The surface that the binder covers on this target, a DUF7344 domain-containing protein from Halorubrum, is formed mainly by helices. It is largely apolar, mixing leucine and aromatic side chains with flatter stretches of alanine and glycine, and it carries a few charged groups. The binder is a 93-residue minibinder with four helices.

Target sequence: MTDTDTSLATLFDVLSHARRRSIILAVACAPAGVQLRTVAEFQYAIEHDVTPTAAATRSVTILQTNLKRSHLEPLEAAGCITRSGDRLHAGPTHGWALALIAVGALVGA

Starting binder sequence: DIKNFKRELRKALARALGGDDDDDDDDDDDEEEEEEIAEAALAAILALKRKKNNINEIIDKAAKMFSSPEELRKFKKLLPFLIKVVRRRRRRR

Folding the sequences together gives this model.
Amino acid sequence: MTDTDTSLATLFDVLSHARRRSIILAVACAPAGVQLRTVAEFQYAIEHDVTPTAAATRSVTILQTNLKRSHLEPLEAAGCITRSGDRLHAGPTHGWALALIAVGALVGA
Amino acid sequence: DIKNFKRELRKALARALGGDDDDDDDDDDDEEEEEEIAEAALAAILALKRKKNNINEIIDKAAKMFSSPEELRKFKKLLPFLIKVVRRRRRRR
Repeated sequence: MTDTDTSLATLFDVLSHARRRSIILAVACAPAGVQLRTVAEFQYAIEHDVTPTAAATRSVTILQTNLKRSHLEPLEAAGCITRSGDRLHAGPTHGWALALIAVGALVGA
Repeated sequence: DIKNFKRELRKALARALGGDDDDDDDDDDDEEEEEEIAEAALAAILALKRKKNNINEIIDKAAKMFSSPEELRKFKKLLPFLIKVVRRRRRRR
């Protein structure tokens, strides 16, 4: 069983970053895990209003590096994801993080 | 497709929180589906905080999570792309 004592304040702080919310959603949609590169492709596409296949390889690589260096560790520390190489999986608090995102997405509109 | 977004988010949330299969293909109005997802998310949040937190505080903080309507719109667009990728991987097996 996983540790669910991560505070709501911690979860809200971690979730204050758009790219982190995208990672959590991507993991939720891929029960077998999702490659970090795939997340970067889709994040680039929505940030720049292009299709994922139209994204320049170098630009996606830069975004992927940003995710890896700036966002994965905070998400892991909060328990939202786990890693197997560059494949991301749901962590112990992933469900609670997704629930908060869902409320925000429905209420904040 | 907004209807597909709400359905897939509800399925993902149910899977993440309890593992119970709550997949109903009933075609309720979109507003009713949104309310069901919000209620399920709130119930999960109350369980997480062990019922010590004010639910209005949680809602207020969640509402601030997206800094603009445009940011929220872009987040909602992410789901259809992700669903398409998941379906491709299943078919390639």

All structures here are models, and every statement about binding is a prediction drawn from them rather than a measurement. Each design introduces mutations into the parent, meaning the best binder so far, and is compared with it.

The first design is L48F+N53K+V85Y. In the starting binder, loop residue L48 lies against target L8 and W96, loop residue N53 against L8, and V85 of helix 4 against F42. In this variant, predicted recognition of the target is improved, and it becomes the parent. F48 now meets target W96 and L100, K53 reaches T4, and Y85 covers T38 as well as F42. Larger aromatic rings plausibly bury more apolar surface, although the gain cannot be assigned to any one mutation.

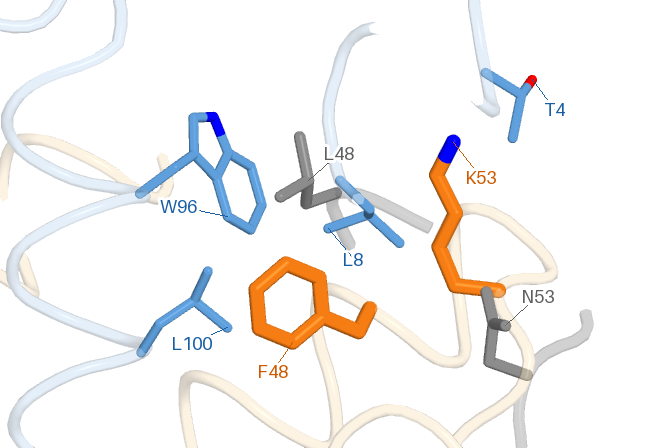
L48F and N53K near target T4, L8, W96 and L100, with the old binder laid onto the new pose, old side chains in gray, new ones in orange and target residues in blue. Throughout, dashed lines are the polar contacts of just the one model drawn; the discussion ignores those that don't recur across predictions.

K6A+M65W alters helices 1 and 3. Binder K6 has no steady contact, whereas M65 sits among target F12, L15, R21, L100 and I101 and forms a backbone hydrogen bond to R21. The pair greatly weakens predicted affinity, and no reliable complex is obtained. A rigid indole may fit poorly where a flexible methionine lies, but K6A could also contribute.

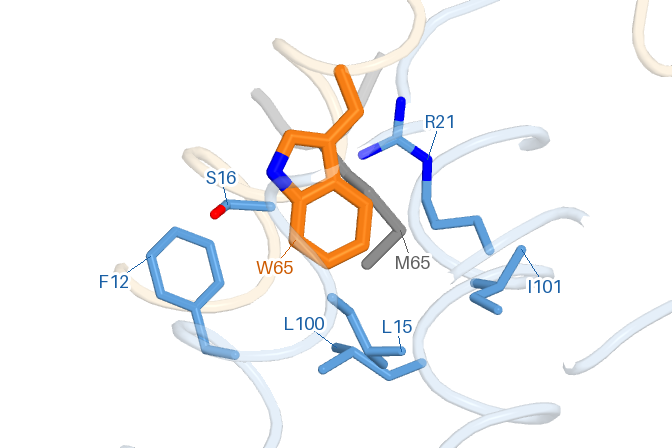
M65W with target F12, L15, R21, L100 and I101.

E34R+M65W combines the same tryptophan with a charge reversal at binder E34, a helix 2 residue without a stable partner on the target. Engineered into the parent, these mutations are expected to loosen binding severely. The binder again has no dependable placement, which casts suspicion on the mutation that the two designs share.

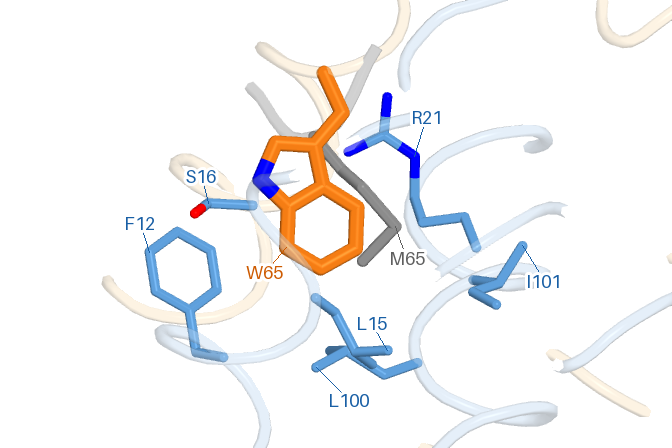
M65W beside target F12, L15, S16 and R21.

F5Y+M65Y+L78Y places tyrosine at three apolar positions. Binder F5 in helix 1 touches target L25, M65 occupies its pocket beside R21, and L78 in helix 4 rests on S22, L25, F42 and I46. Modelled recognition is far poorer than in the parent, and the pose is uncertain. Burying hydroxyl groups without partners and enlarging well-packed side chains could both be costly.

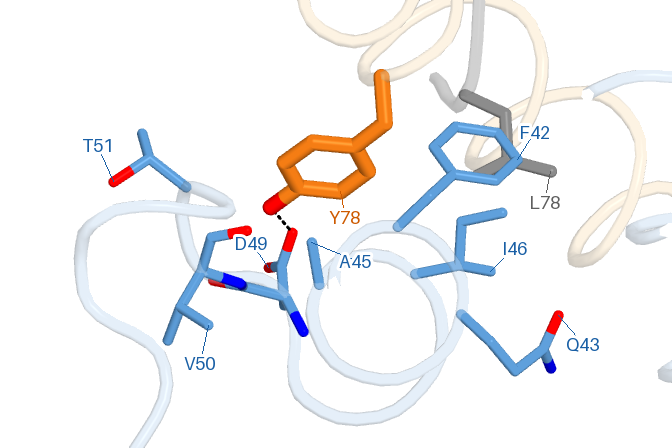
L78Y with target F42, A45, I46 and D49.

L78F on its own replaces the binder leucine that lies between target S22, L25, F42 and I46. The mutation weakens predicted affinity. F78 keeps I46 but otherwise turns to target A45 and D49, and binder F81 loses its own contact with I46. Binder Y85 gains a hydrogen bond to target E41, evidently without compensating. The ring seems unable to fit where leucine does, so it gives up a mostly apolar seat for one beside a carboxylate.

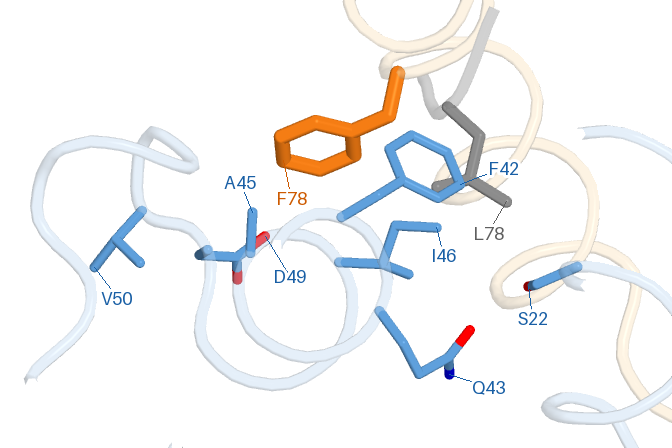
L78F among target S22, F42, A45, I46 and D49.

A62I enlarges a helix 3 alanine that faces target F12 and V103. Introduced into the parent, it is predicted to loosen binding greatly, leaving no credible pose. The helix probably approaches the target so closely here that a methyl group fits and a branched side chain does not.

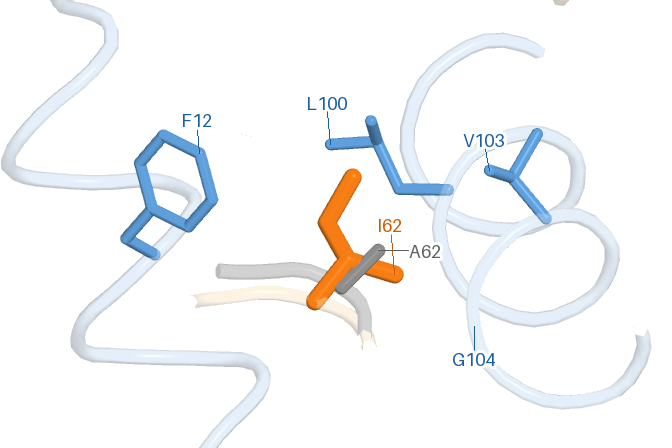
A62I with target F12, L100, V103 and G104.

I37E+A47V+K74L involves peripheral contacts. In helix 2, binder I37 grazes target L106 and A47 grazes W96, while K74 in helix 4 only brushes I46 and E47. Computed recognition is much poorer than in the parent, and the complex cannot be placed with confidence. Such light contacts do not explain so large a loss, though a new charge beside a leucine, or disturbed packing within the binder, might.

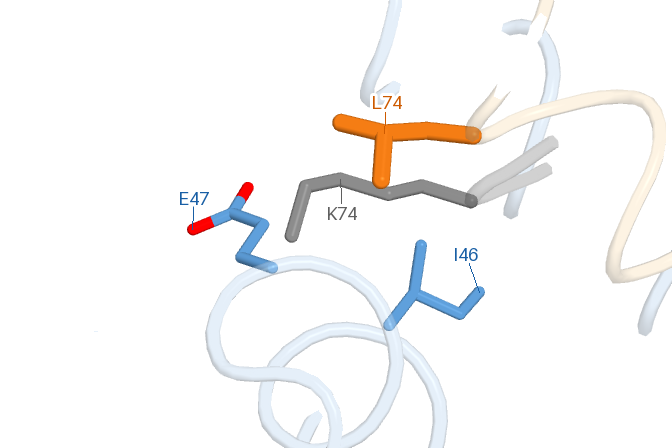
K74L beside target I46 and E47.

In A12L+K61Q, the residues replaced are binder A12 of helix 1, which scarcely reaches target G95 and L98, and K61 of helix 3, which lies on F12. The pair improves predicted affinity and is carried forward as the new parent. L12 now contacts target A28 and C29, while Q61 retains F12. Leucine may fill space that alanine leaves empty, but removal of the lysine charge could matter too.

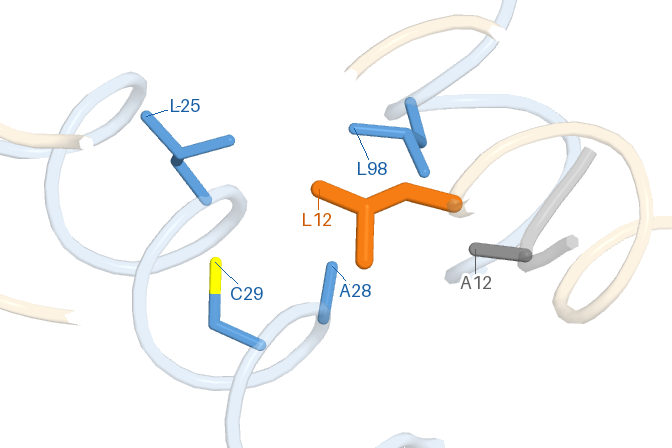
A12L with target L25, A28, C29 and L98.

M65W is next made alone, replacing the binder methionine enclosed by target F12, L15, R21, L100 and I101. In this parent it is expected to loosen binding sharply, and the models settle on no trustworthy arrangement. The tryptophan is therefore sufficient for the loss, presumably because the pocket suits a slender chain that can bend.

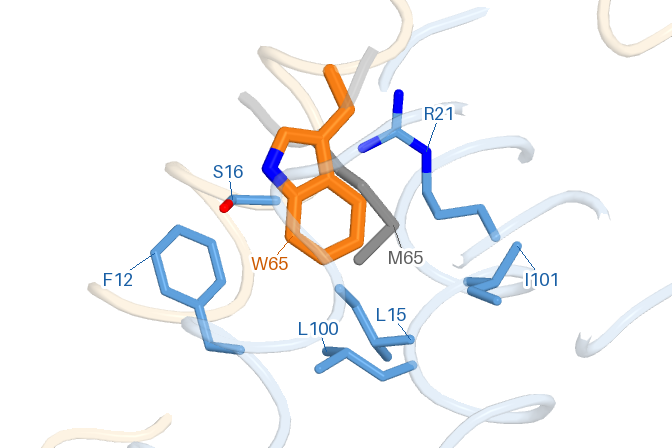
M65W with target F12, L15, S16, R21, L100 and I101.

E34R is also made alone, at a binder position that still lacks a lasting target contact. In this variant, predicted recognition is poorer than in the parent. R34 finds no partner either, and a salt bridge between binder R73 and target D49 disappears. The effect appears indirect, and the local contacts do not account for it.

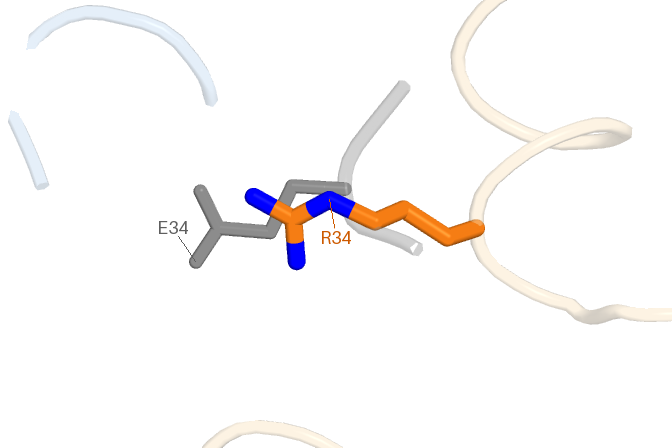
E34R with the old binder laid onto the new pose and no target residue close enough to be drawn.

L82I exchanges one isomer for another in binder helix 4, where L82 nestles against target L25, A26, C29 and F42. The exchange weakens computed affinity, although I82 touches the same residues. The contacts thus give no explanation. Branching next to the backbone may make isoleucine a less exact fit, or a less favorable helix residue.

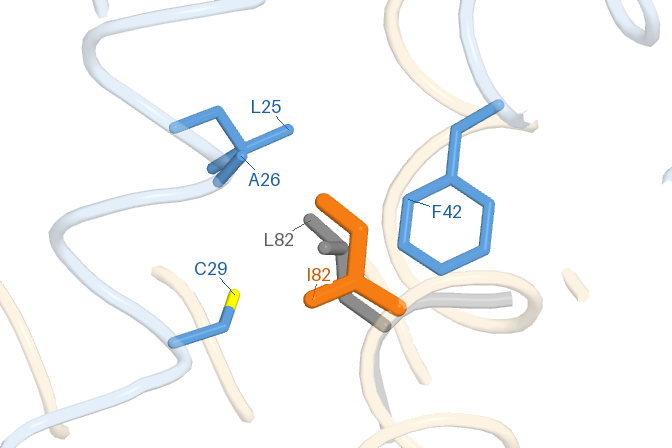
L82I with target L25, A26, C29 and F42.

L12P+F48Q+Y85Q revisits positions changed earlier. Binder L12 contacts target A28 and C29, F48 contacts W96 and A99, and Y85 contacts T38 and F42. Built into the parent, the mutations are predicted to loosen binding drastically, with no well-defined complex. Proline tends to break a helix, and the glutamines substitute polar amides for aromatic packing, so any of the three could be responsible.

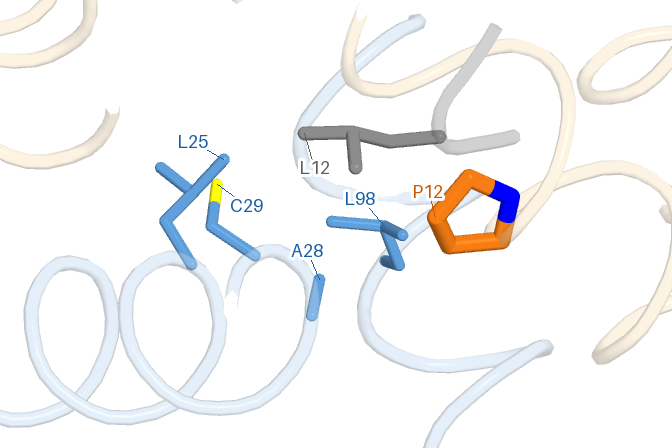
L12P near target L25, A28, C29 and L98.

F5W+L12G enlarges one helix 1 side chain and removes another. In the parent, binder F5 touches target A105, and L12 touches A28 and C29. Predicted recognition is about equal to that of the parent, which is retained. G12 makes only glancing contact with target G95, while W5 moves onto C29. The tryptophan may take over part of the leucine's role, which suggests that this patch can be covered from either position.

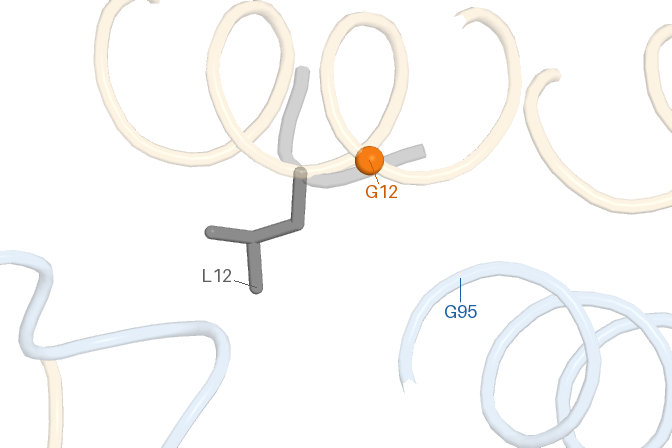
L12G near target G95, with the old binder laid onto the new pose.

A38L lengthens a residue of binder helix 2 that makes no consistent contact with the target. The mutation greatly improves predicted affinity, and this design becomes the parent. L38 lies across target V103, L106 and V107. In addition, binder A44 gains a backbone hydrogen bond to target W96, and F48 reaches T6 and S7. Leucine apparently covers an apolar patch beyond the reach of alanine and may help to seat the whole helix.

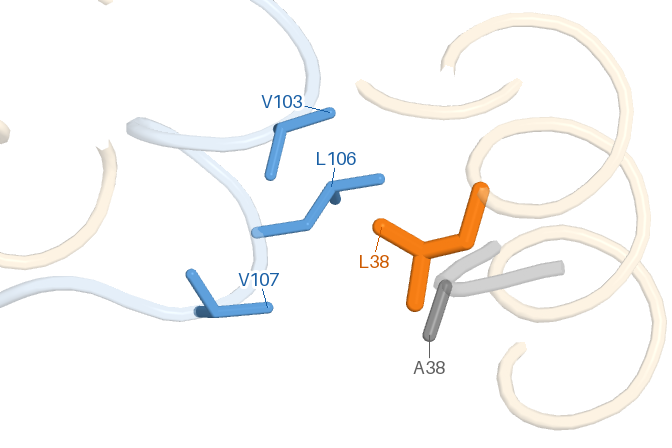
A38L with target V103, L106 and V107, the old binder laid onto the new pose.

M65W+K77R brings the tryptophan into this new background. Binder M65 holds its usual pocket and its backbone bond to target R21, and K77 in helix 4 forms a salt bridge with D49. Together the mutations are expected to loosen binding. A pose is obtained this time, in which W65 keeps the methionine's neighbors but loses the hydrogen bond, and the bond from binder A44 to target W96 also goes. R77 preserves the salt bridge and adds hydrogen bonds to the backbone of target A45 and V50. The indole can evidently enter the pocket, though probably at some cost to the surrounding fit.

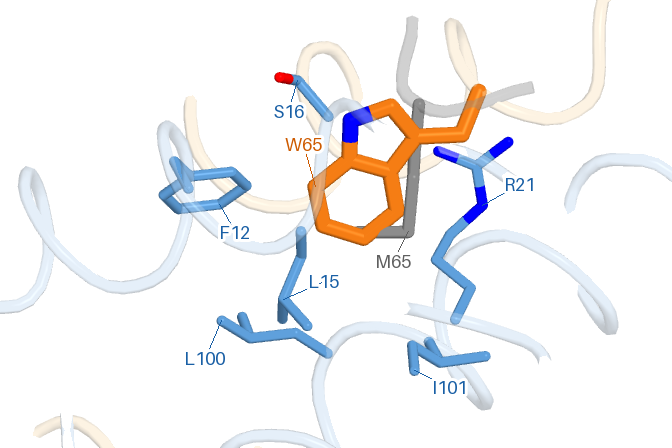
M65W among target F12, L15, R21, L100 and I101.

L12M+A41E+F66V spans several parts of the interface. Binder L12 meets target A28 and C29, A41 in helix 2 meets A99, and loop residue F66 covers R21, G104 and A105. Modelled recognition falls far below that of the parent, and no reliable pose emerges. A carboxylate pressed against alanine and the loss of a ring from a flat surface are both plausible causes, but the mutations are not separated.

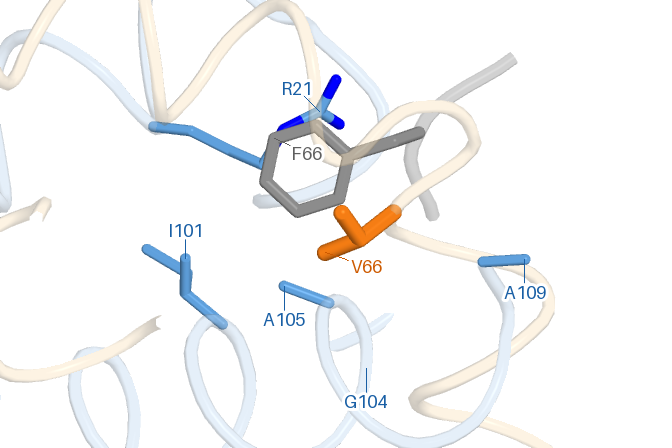
F66V with target R21, I101, G104 and A105.

F5M+K6Q changes adjacent residues of binder helix 1, which rest on target A105 and L106, respectively. The pair strongly weakens predicted affinity. Neither new side chain holds a steady contact, and further along the helix, binder L12, L13 and R15 lose target C29, L98 and P31. The original pair may help to keep this helix against the target.

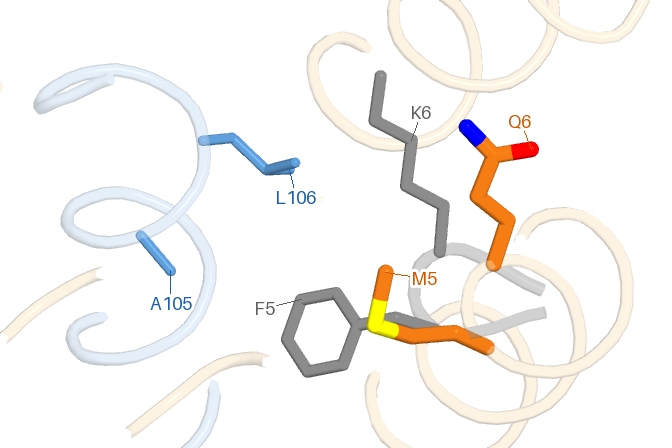
F5M and K6Q beside target A105 and L106.

K51N+L72I combines a change at binder loop residue K51, which has no persistent contact, with one at L72 in helix 4, which touches target A105 and A109. Engineered into the parent, the mutations are predicted to tighten binding, and both are kept. N51 lightly touches target L8 and I72 shifts onto G108, while binder F5 leaves target A105 and binder K49 loses a hydrogen bond to the backbone of target T4. These changes offer no clear reason for the gain.

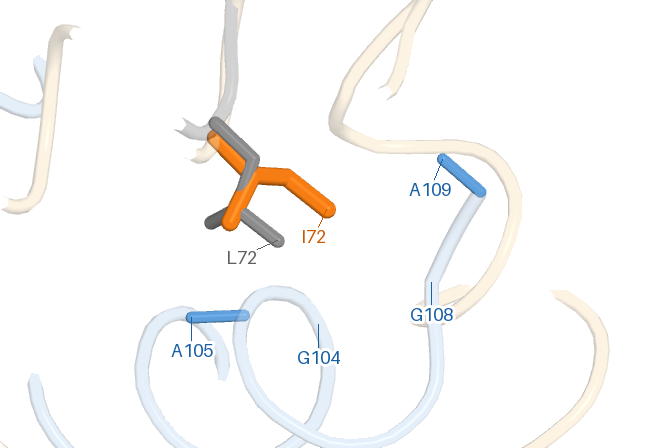
L72I with target G104, A105, G108 and A109.

A44M+K77R replaces the helix 2 alanine whose backbone bonds to target W96, along with the lysine paired with target D49. Computed recognition is far poorer than in the parent. Both polar interactions survive and M44 adds packing on target G95 and A99, but binder K6 and L38 lose target L106, and binder L17 loses G95. The methionine may wedge the surfaces apart, although K77R, never made alone, could share the blame.

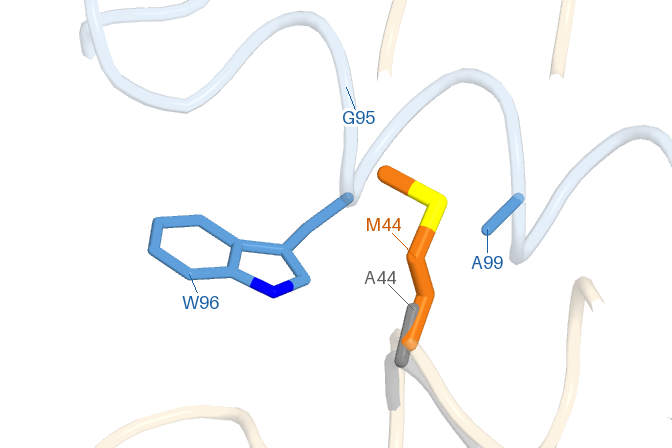
A44M with target G95, W96 and A99.

The best design overall is the one produced by K51N+L72I. It carries A12L+A38L+L48F+K51N+N53K+K61Q+L72I+V85Y, has a confidently modelled interface, and is predicted to bind far better than the starting binder.

Final binder sequence: DIKNFKRELRKLLARALGGDDDDDDDDDDDEEEEEEILEAALAAILAFKRNKKNINEIIDQAAKMFSSPEEIRKFKKLLPFLIKYVRRRRRRR

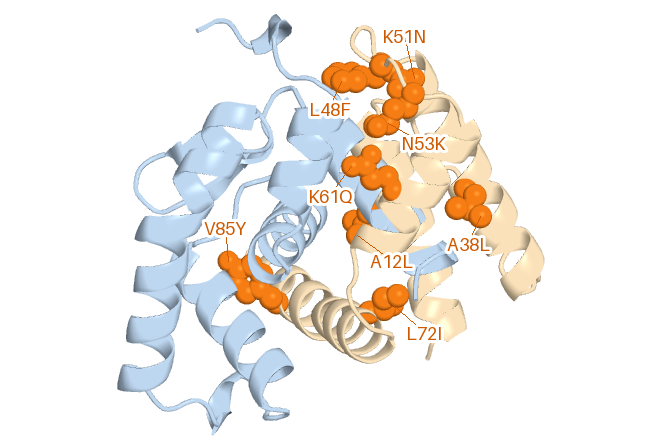
The final complex, with the target in pale blue, the binder in pale orange and the side chains that differ from the start as orange spheres.

Against this target, the predictions favor broad apolar coverage with side chains matched to the available space. The clearest gain comes from leucine at binder position 38, over target V103, L106 and V107. Helix 3 is best served by alanine at 62, against target F12 and V103, and methionine at 65, in the pocket beside R21. Along helix 4, leucines at 78 and 82 suit the surface around target L25 and F42. Aromatic residues at binder positions 48, 66 and 85, and apolar coverage of target C29 from position 12 or 5, are also favored, although the evidence comes from combined mutations. Salt bridges from binder E71 to target R21 and from binder K77 to target D49 complement this packing in the final model.

The predictions disfavor extra bulk at binder positions 62, 65 and 78, isoleucine at 82 and arginine at 34. With less certainty, they argue against acidic residues at 37 and 41, a long side chain at 44, proline within helix 1 and the joint replacement of F5 and K6. Added bulk appears most useful where an apolar patch of the target lies uncovered, and costly where the two proteins already meet closely.